# Designing a nanobody against a Rhodobacterales DNA-binding protein

The target, a DNA-binding protein from Rhodobacterales: MTAAATNLYLSVDQVALRYNVSKDSIWRWKRKGDFPAPVKLGGTTTRWRLADIEQWEVELACGFVASLSFEPDALMGR

The starting nanobody, numbered sequentially along its chain: QVQLVETGGGSVQAGDSLTLSCAASERTFPIFVMGWYRQVPGKEREPVAALLSTGIPTNYADSVEGRFTISRDNAKNTMYLRMSSLKPEDTAVYYCAAFGRSPSGSSDMYWGQGTQVTVSS

In silico complex, binder last:
């Protein structure tokens, strides 16, 4: 167990707050496979590892910067 | 839906500082990454800086590292690019960009109209 263990796991409420969306949106993202998978603590309590959330965010940011392409017309707003 | 409005562009002298702002309209649509790109006429657009929705900067172009700082004011839904020690090579149209996800899970990319930055030597 690392130091500050209570900050290592987020409830669905905390995840929803992080992205300013409803809890239903978080469950929908999970079902579609487009969001980090949660873990079960004590066999019944669903949580997300903060490290998994942060890694997913880093991967999105890297993709955003490194491999984006778009139509010139969309960029120009014409 | 999401509109990105850039302000703060203009003409300055080499060595000056300038801060660009990008305001996003209030939205239920989550934005995961925001950033700045720039384009010199006749060249491909290049990334300048990006940050996570939490406000943590993630990437800077090598040519601007140490001179530019990206930040976000969560209270105002506004992203900033603080540009210091400006060089003529920084002359370009600067674009604000955001990547987000609709509640249905579709990914969307949003762009501003661009703001001109001109640096004279």
């Amino acid at each position: 167990m690392t130091a500050a263990a209570t900050n290592l796991y987020l409830s669905v409420d905390q995840v929803a707050l992080r992205y300013n969306v409803s809890k239903d949106s978080i469950w929908r993202w999970k079902r579609k496979g487009d969001f980090p998978a949660p873990v079960k603590l004590g066999g019944t309590t669903t949580r997300w590892r903060l490290a998994d959330i942060e890694q997913w965010e880093v991967e999105l940011a890297c993709g955003f910067v490194a491999s984006l392409s778009f139509e010139p017309d969309a960029l120009m707003g014409r | 839906q999401v509109q990105l409005v850039e302000t703060g562009g203009g003409s300055v002298q080499a060595g000056d500082s300038l801060t660009l702002s990008c305001a996003a309209s209030e939205r239920t649509f989550p934005i995961f990454v925001m950033g700045w790109y720039r384009q010199v006429p006749g060249k491909e657009r290049e990334p300048v800086a990006a940050l996570l929705s939490t406000g943590i900067p993630t990437n800077y172009a090598d040519s601007v590292e140490g001179r530019f700082t990206i930040s976000r004011d969560n209270a105002k839904n506004t992203m900033y690019l603080r540009m210091s020690s400006l060089k003529p090579e920084d002359t370009a149209v600067y674009y604000c960009a955001a990547f987000g996800r609709s509640p249905s899970g579709s990914s969307d990319m949003y762009w501003g109209q661009g703001t001109q930055v001109t640096v004279s030597s």

Every structure and binding outcome here is computed, and none is measured.

## The CDR1 and CDR3 loops

Q: What does F32K/A97L do to the nanobody's engagement with the target?

A: Engagement is predicted to weaken. Binder Phe32 in CDR1 becomes a charged lysine, and Ala97 at the base of CDR3 becomes a bulkier leucine. Neither design is placed reliably on the target, so contacts cannot explain the difference. The starting design remains the incumbent, the best so far.

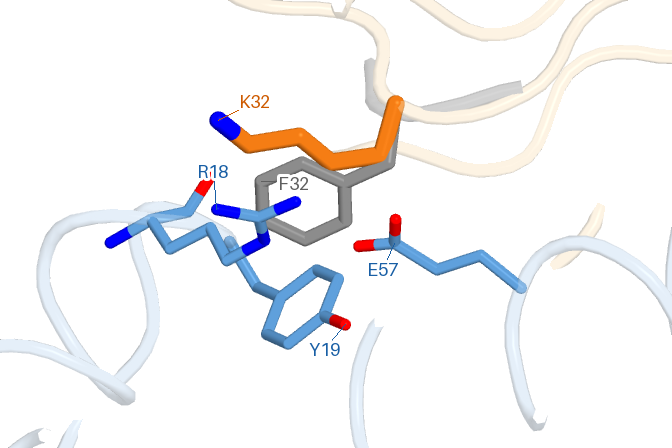
F32K near target Arg18, Tyr19 and Glu57, with the old binder laid onto the new pose, the old side chain gray, the new one orange and target residues blue. Throughout, dashed lines are the polar contacts of just the one model drawn; only those that persist from model to model count as bonds in the text.

Q: Does P30G/F32I/R101I improve, impair or maintain binding?

A: It improves predicted binding and becomes the incumbent. A defined complex now emerges: binder Ile32 nestles against target Tyr19, Trp29, Trp56 and Leu60, binder Ile101 meets the same two tryptophans, and binder Gly30 grazes target Tyr19, Val21 and Trp29. Branched hydrocarbon side chains plausibly suit this largely aromatic patch, though no single substitution can take the credit.

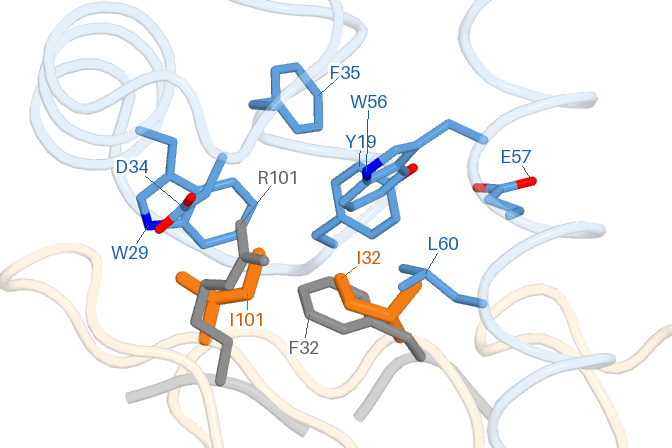
F32I and R101I with target residues including Tyr19, Trp29, Trp56 and Leu60.

## CDR2 and the length of CDR3

Q: Is S53W a gain, a loss or neutral for binding?

A: A predicted loss. Binder Ser53 only brushes target Arg18 and Tyr19, and with tryptophan there the complex becomes uncertain. The large ring may be hard to accommodate at this edge.

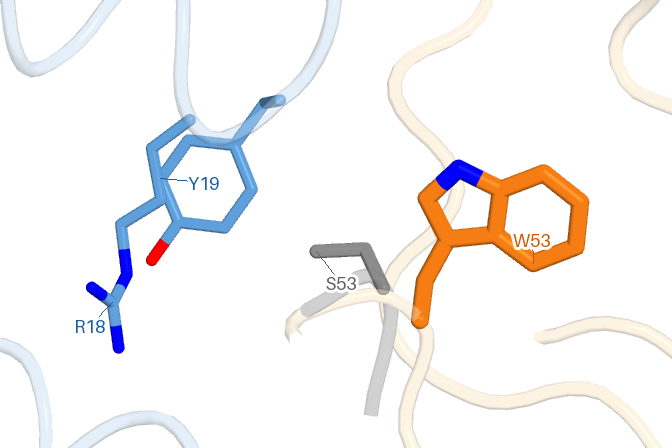
S53W beside target Arg18 and Tyr19.

Q: Does T54G/S102I push affinity up or down?

A: Down, by prediction. In the incumbent, binder Thr54 rests against target Arg18, and binder Ser102 makes a backbone hydrogen bond to target Trp29. The candidate has no dependable placement. Glycine removes a packing side chain, while isoleucine could disturb the shape of CDR3, and either might be responsible.

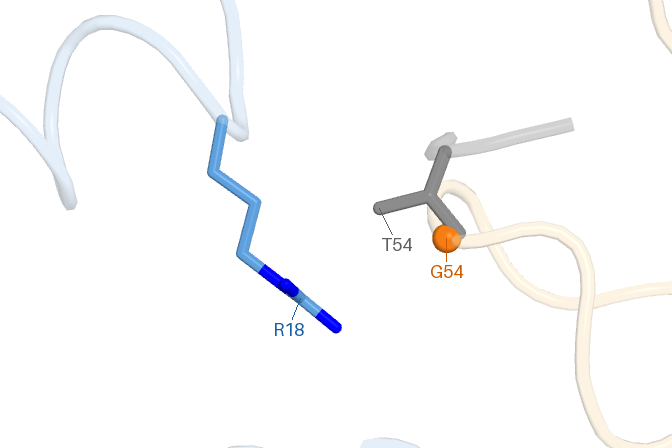
T54G beside target Arg18.

Q: Is there any binding benefit from F99L/G100L?

A: None; the pair is a predicted liability. Binder Phe99 lies against target Leu60 and Phe64, whereas binder Gly100 has no consistent partner. With two leucines, the binding geometry is unresolved. Glycine permits backbone turns that other residues resist, so it could matter without touching the target, but this candidate cannot separate the substitutions.

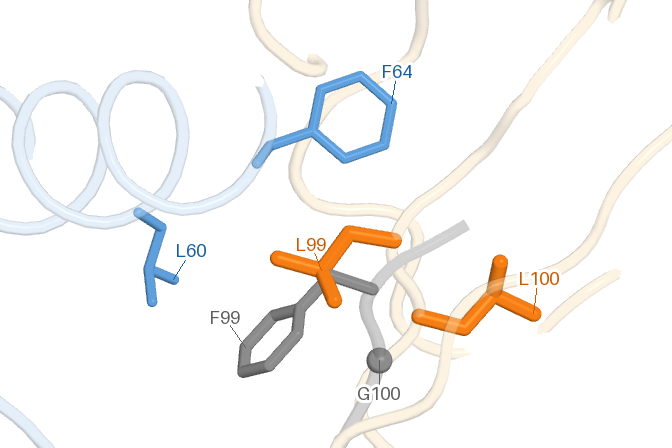
F99L/G100L with target Leu60 and Phe64.

Q: Colleagues disagree over whether G35Y/L52Y/G105N binds more poorly than the incumbent. Does it?

A: Yes, it is predicted to bind more poorly. Beforehand, binder Gly35 skims target Phe64, binder Leu52 leans on target Glu57, and binder Gly105 lightly touches target Trp29, Lys32 and Asp34. Afterwards there is no reliable arrangement. All three residues grow, so crowding is a reasonable guess.

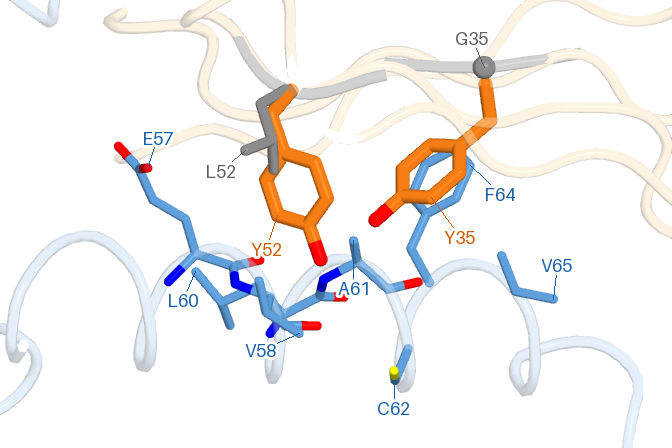
L52Y and G35Y, with the variant laid onto the earlier design's pose, near target residues including Glu57, Ala61 and Phe64.

Q: What consequence would you predict for target engagement from S104Y?

A: Probably no change: the computed result is about level, and the incumbent stays. Serine and tyrosine at binder position 104 both make only glancing contact with target Arg28 and Lys32. The added ring apparently finds little to grip.

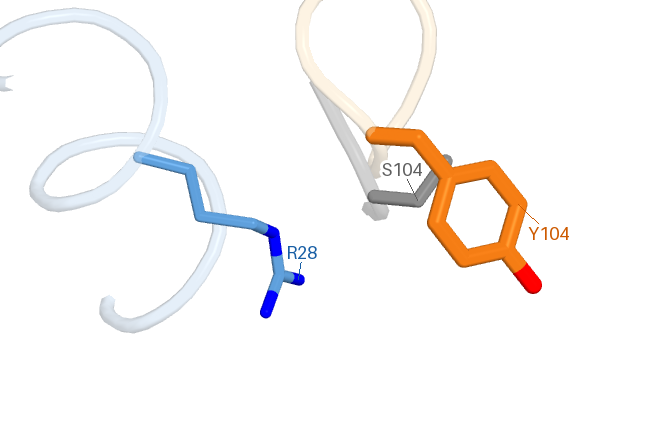
S104Y beside target Arg28.

Q: Would you expect F99L alone to improve, impair or maintain binding?

A: It improves modelled binding and is carried forward. Binder Leu99 meets target Leu60 and Phe64, just as phenylalanine does. The unchanged partners do not explain the gain, though a smaller aliphatic side chain may fit them more comfortably. This also points to G100L as the trouble in the earlier pair, at least alongside Leu99.

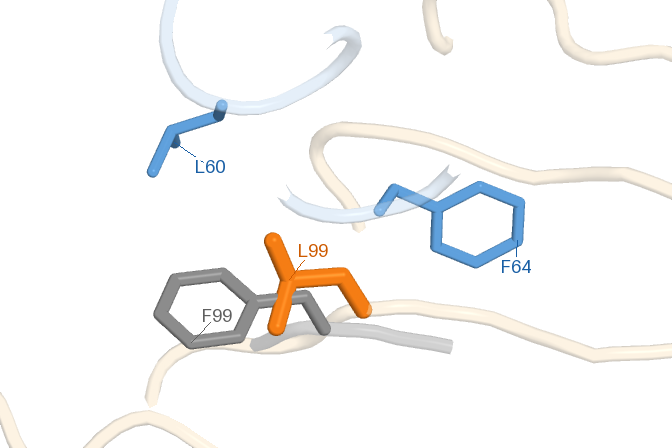
F99L with target Leu60 and Phe64.

## Around target Phe64

Q: How would you label A97F for binding: gain, loss or neutral?

A: A large predicted loss. The methyl group of binder Ala97 sits against target Phe64, and replacing it with a benzyl group leaves no convincing complex. The space probably suits only a small side chain, consistent with the earlier setback involving A97L.

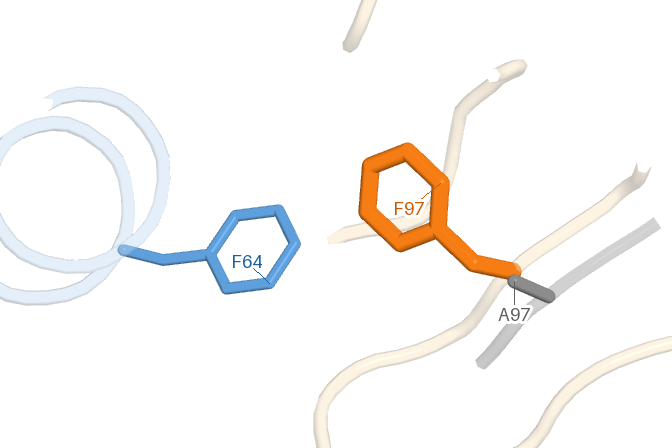
A97F beside target Phe64.

Q: In which direction does A50L/L52H move affinity?

A: Far down, according to the prediction. Binder Ala50 contacts target Phe64 and binder Leu52 contacts target Glu57, but the candidate cannot be positioned with confidence. Leucine may overfill the alanine's space, or histidine may pack less well against the glutamate. Histidine is mostly uncharged at neutral pH, so a nearby acid does not guarantee a salt bridge.

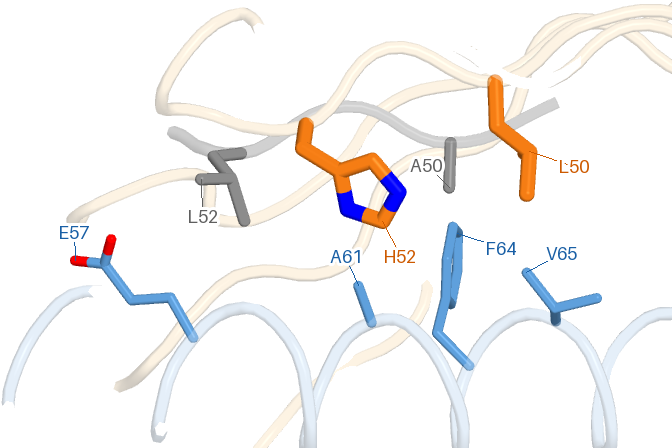
A50L/L52H with target Glu57, Ala61, Phe64 and Val65.

## Around target Arg18 and Tyr19

Q: Does I32F/G35P bring any binding benefit?

A: None; it is a severe liability in the prediction, and the complex loses definition. Restoring phenylalanine may spoil the fit of binder Ile32 among target Tyr19, Trp29, Trp56 and Leu60. Equally, proline in place of binder Gly35, which grazes target Phe64, removes a backbone hydrogen-bond donor and could distort the strand.

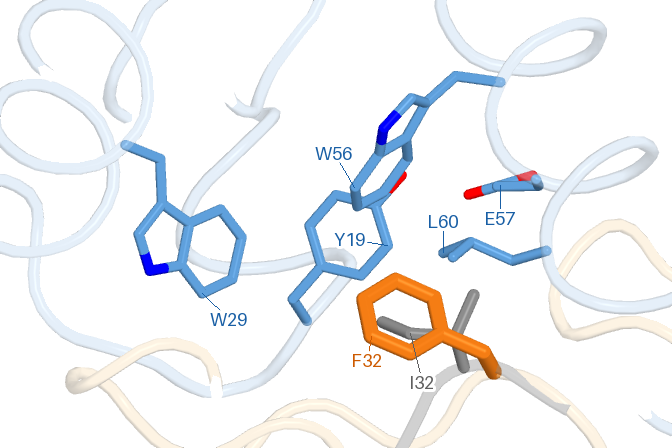
I32F with target Tyr19, Trp29, Trp56, Glu57 and Leu60.

Q: One colleague expects I31L/I32T to bind more poorly than the incumbent, and another more strongly. Whose side do you take?

A: The prediction sides with the first, by a wide margin. Binder Ile31 only just reaches target Tyr19, while binder Ile32 sits in the aromatic patch; the candidate has no trustworthy placement. Threonine keeps isoleucine's branching but is smaller and brings a hydroxyl into nonpolar surroundings. That makes I32T the likelier culprit, without clearing I31L.

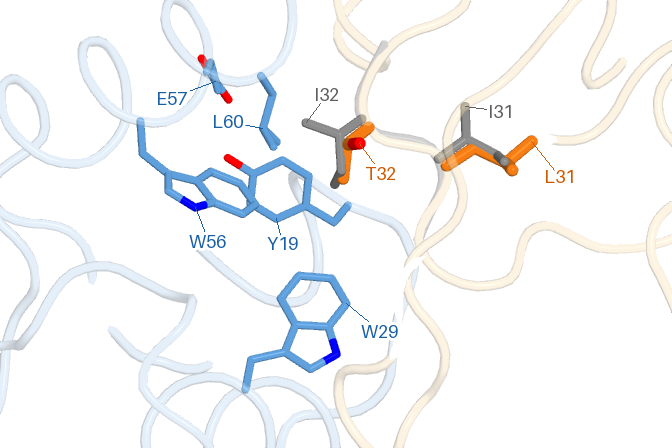
I31L/I32T with target Tyr19, Trp29, Trp56, Glu57 and Leu60.

Q: What happens to target engagement with G30F?

A: It is predicted to become much weaker. In the present incumbent, binder Gly30 and target Tyr19 share a hydrogen bond between their backbones. With phenylalanine, no clear binding mode remains. Such a close approach may depend on glycine's small size or flexibility.

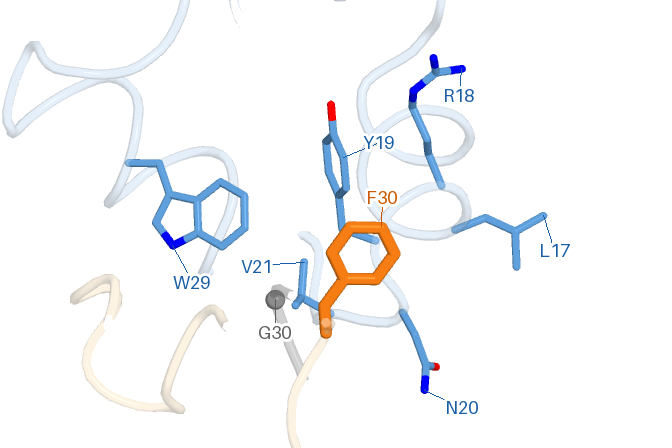
G30F, with the variant laid onto the earlier design's pose, near target residues including Tyr19, Asn20, Val21 and Trp29.

Q: Is T54A likely to improve, impair or maintain binding?

A: It greatly impairs predicted binding. Binder Thr54 presses against target Arg18, and trimming it to alanine leaves the whole placement in doubt. Threonine's extra methyl and hydroxyl may support that contact or the shape of CDR2, in keeping with the loss for the candidate containing T54G.

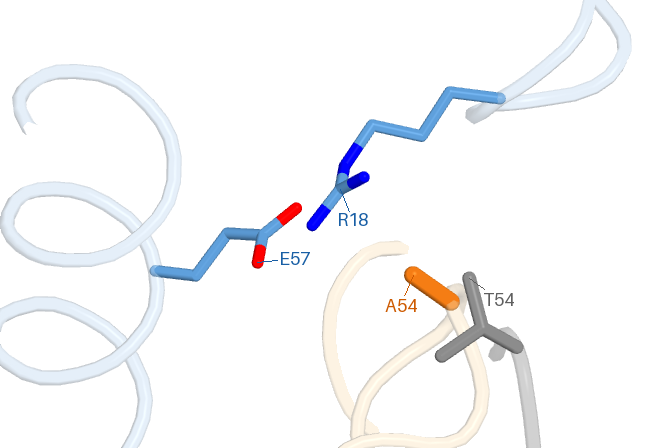
T54A with target Arg18 and Glu57.

## The rim of the interface

Q: Is any binding benefit to be had from T58V/S104D?

A: Yes, a predicted benefit, and both substitutions join the incumbent. Binder Val58 keeps threonine's contact with target Ala61, swapping a hydroxyl for a methyl beside a nonpolar partner. Binder Asp104, like serine, only brushes target Arg28 and Lys32, but its negative charge could attract both. Either change may help, and the gain comes despite binder Tyr37 losing its packing against target Phe64.

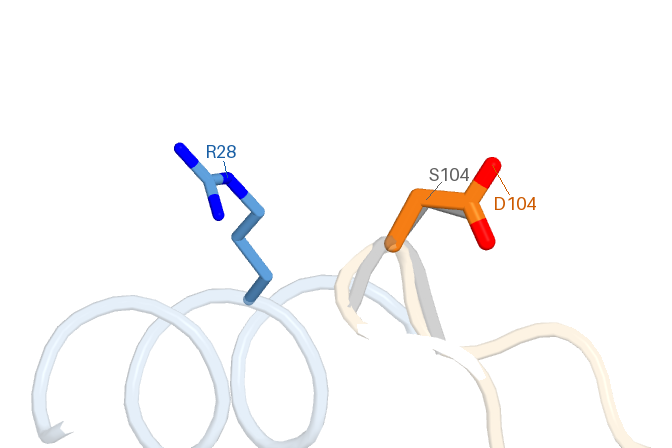
S104D beside target Arg28.

Q: On this incumbent, does S53W count as a gain, a loss or neutral?

A: Again a predicted loss, although the complex stays defined this time. Binder Ser53 grazes target Tyr19, whereas Trp53 grazes target Arg18. The tryptophan seems to add bulk without finding substantial packing.

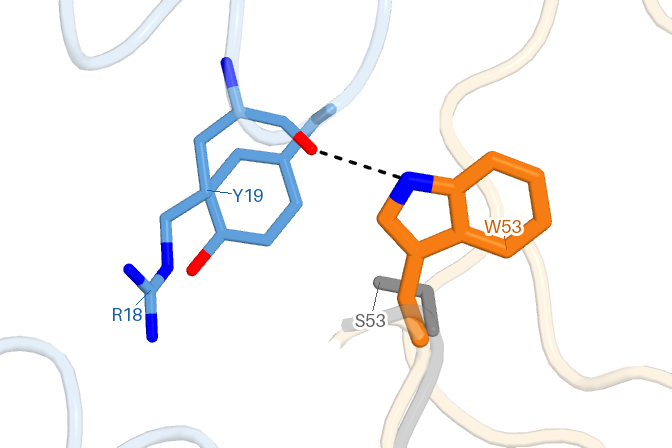
S53W with target Arg18 and Tyr19.

Q: Would you say T28I sends affinity up or down?

A: Up, in the prediction, making this the new incumbent. Neither threonine nor isoleucine at binder position 28 holds a steady contact with the target, so the effect is presumably indirect. Neighbouring binder Phe29 gains packing against target Asn20, while binder Val58 loses its packing against target Ala61. A shift in CDR1 is one possible explanation.

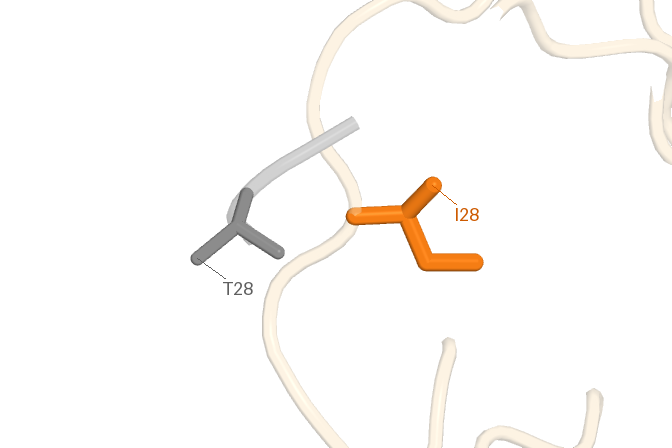
T28I, with the old binder laid onto the new pose and no target residue close enough to be drawn.

Q: A colleague asks whether T54Y/G105L binds more poorly or more strongly than the incumbent. What is your view?

A: It is predicted to bind far more poorly, despite new contacts. Binder Tyr54 retains the packing against target Arg18 and adds a hydrogen bond to its backbone. Where binder Gly105 skims target Trp29 and Lys32, Leu105 lies against target Trp29, Asp34, Phe35 and Trp56. Binder Pro103 also gains backbone hydrogen bonds to target Arg28 and Trp29.

However, binder Ile32 trades target Trp29 for Glu57, and binder Pro47 loses its hold on target Val65 and Leu68. The added bulk may shift the nanobody, sacrificing nonpolar packing worth more than the additions.

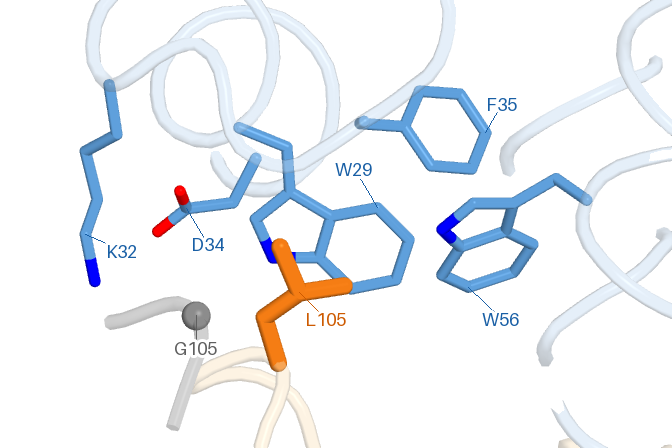
G105L with target Trp29, Lys32, Asp34, Phe35 and Trp56.

## The whole interface

The best design carries T28I/P30G/F32I/T58V/F99L/R101I/S104D. It is predicted to bind far better than the start, with moderate confidence in its modelled interface.

Its sequence: QVQLVETGGGSVQAGDSLTLSCAASERIFGIIVMGWYRQVPGKEREPVAALLSTGIPVNYADSVEGRFTISRDNAKNTMYLRMSSLKPEDTAVYYCAALGISPDGSSDMYWGQGTQVTVSS

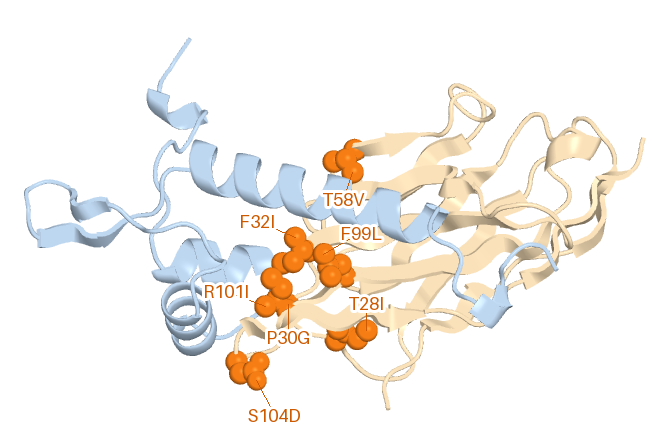
The final complex, with the target pale blue, the binder pale orange and side chains that differ from the start as orange spheres.

The predictions favor aliphatic side chains against adjoining nonpolar patches on the target's helices. Binder Ile32 and Ile101 cover target Trp29 and Trp56, with Ile32 also reaching Tyr19 and Leu60. Binder Val33, Ala50, Ala97, Leu99 and Met109 surround target Phe64; here leucine is preferred to phenylalanine at 99, and alanine to phenylalanine at 97.

The binder's unaltered framework extends this surface. Its Tyr37, Pro47 and Trp111 meet target Leu68, and its Arg45 hydrogen-bonds to the backbone of target Leu68 and Phe70.

Around the edge, the predictions favor binder Gly30 against the backbone of target Tyr19, binder Thr54 against target Arg18, and isoleucine at binder position 28. Binder Ser102 and Ser106 supply hydrogen bonds to target Trp29 and Lys32, respectively. Binder Val58 and Asp104 are supported only as a pair.

The predictions argue against large aromatic rings at binder positions 30, 53 and 97. Less directly, they argue against polar residues at 32 and against replacing the small residues at 35, 50, 100 and 105. Above all, they favor side chains sized to the available space, and added contacts only where the existing nonpolar packing survives.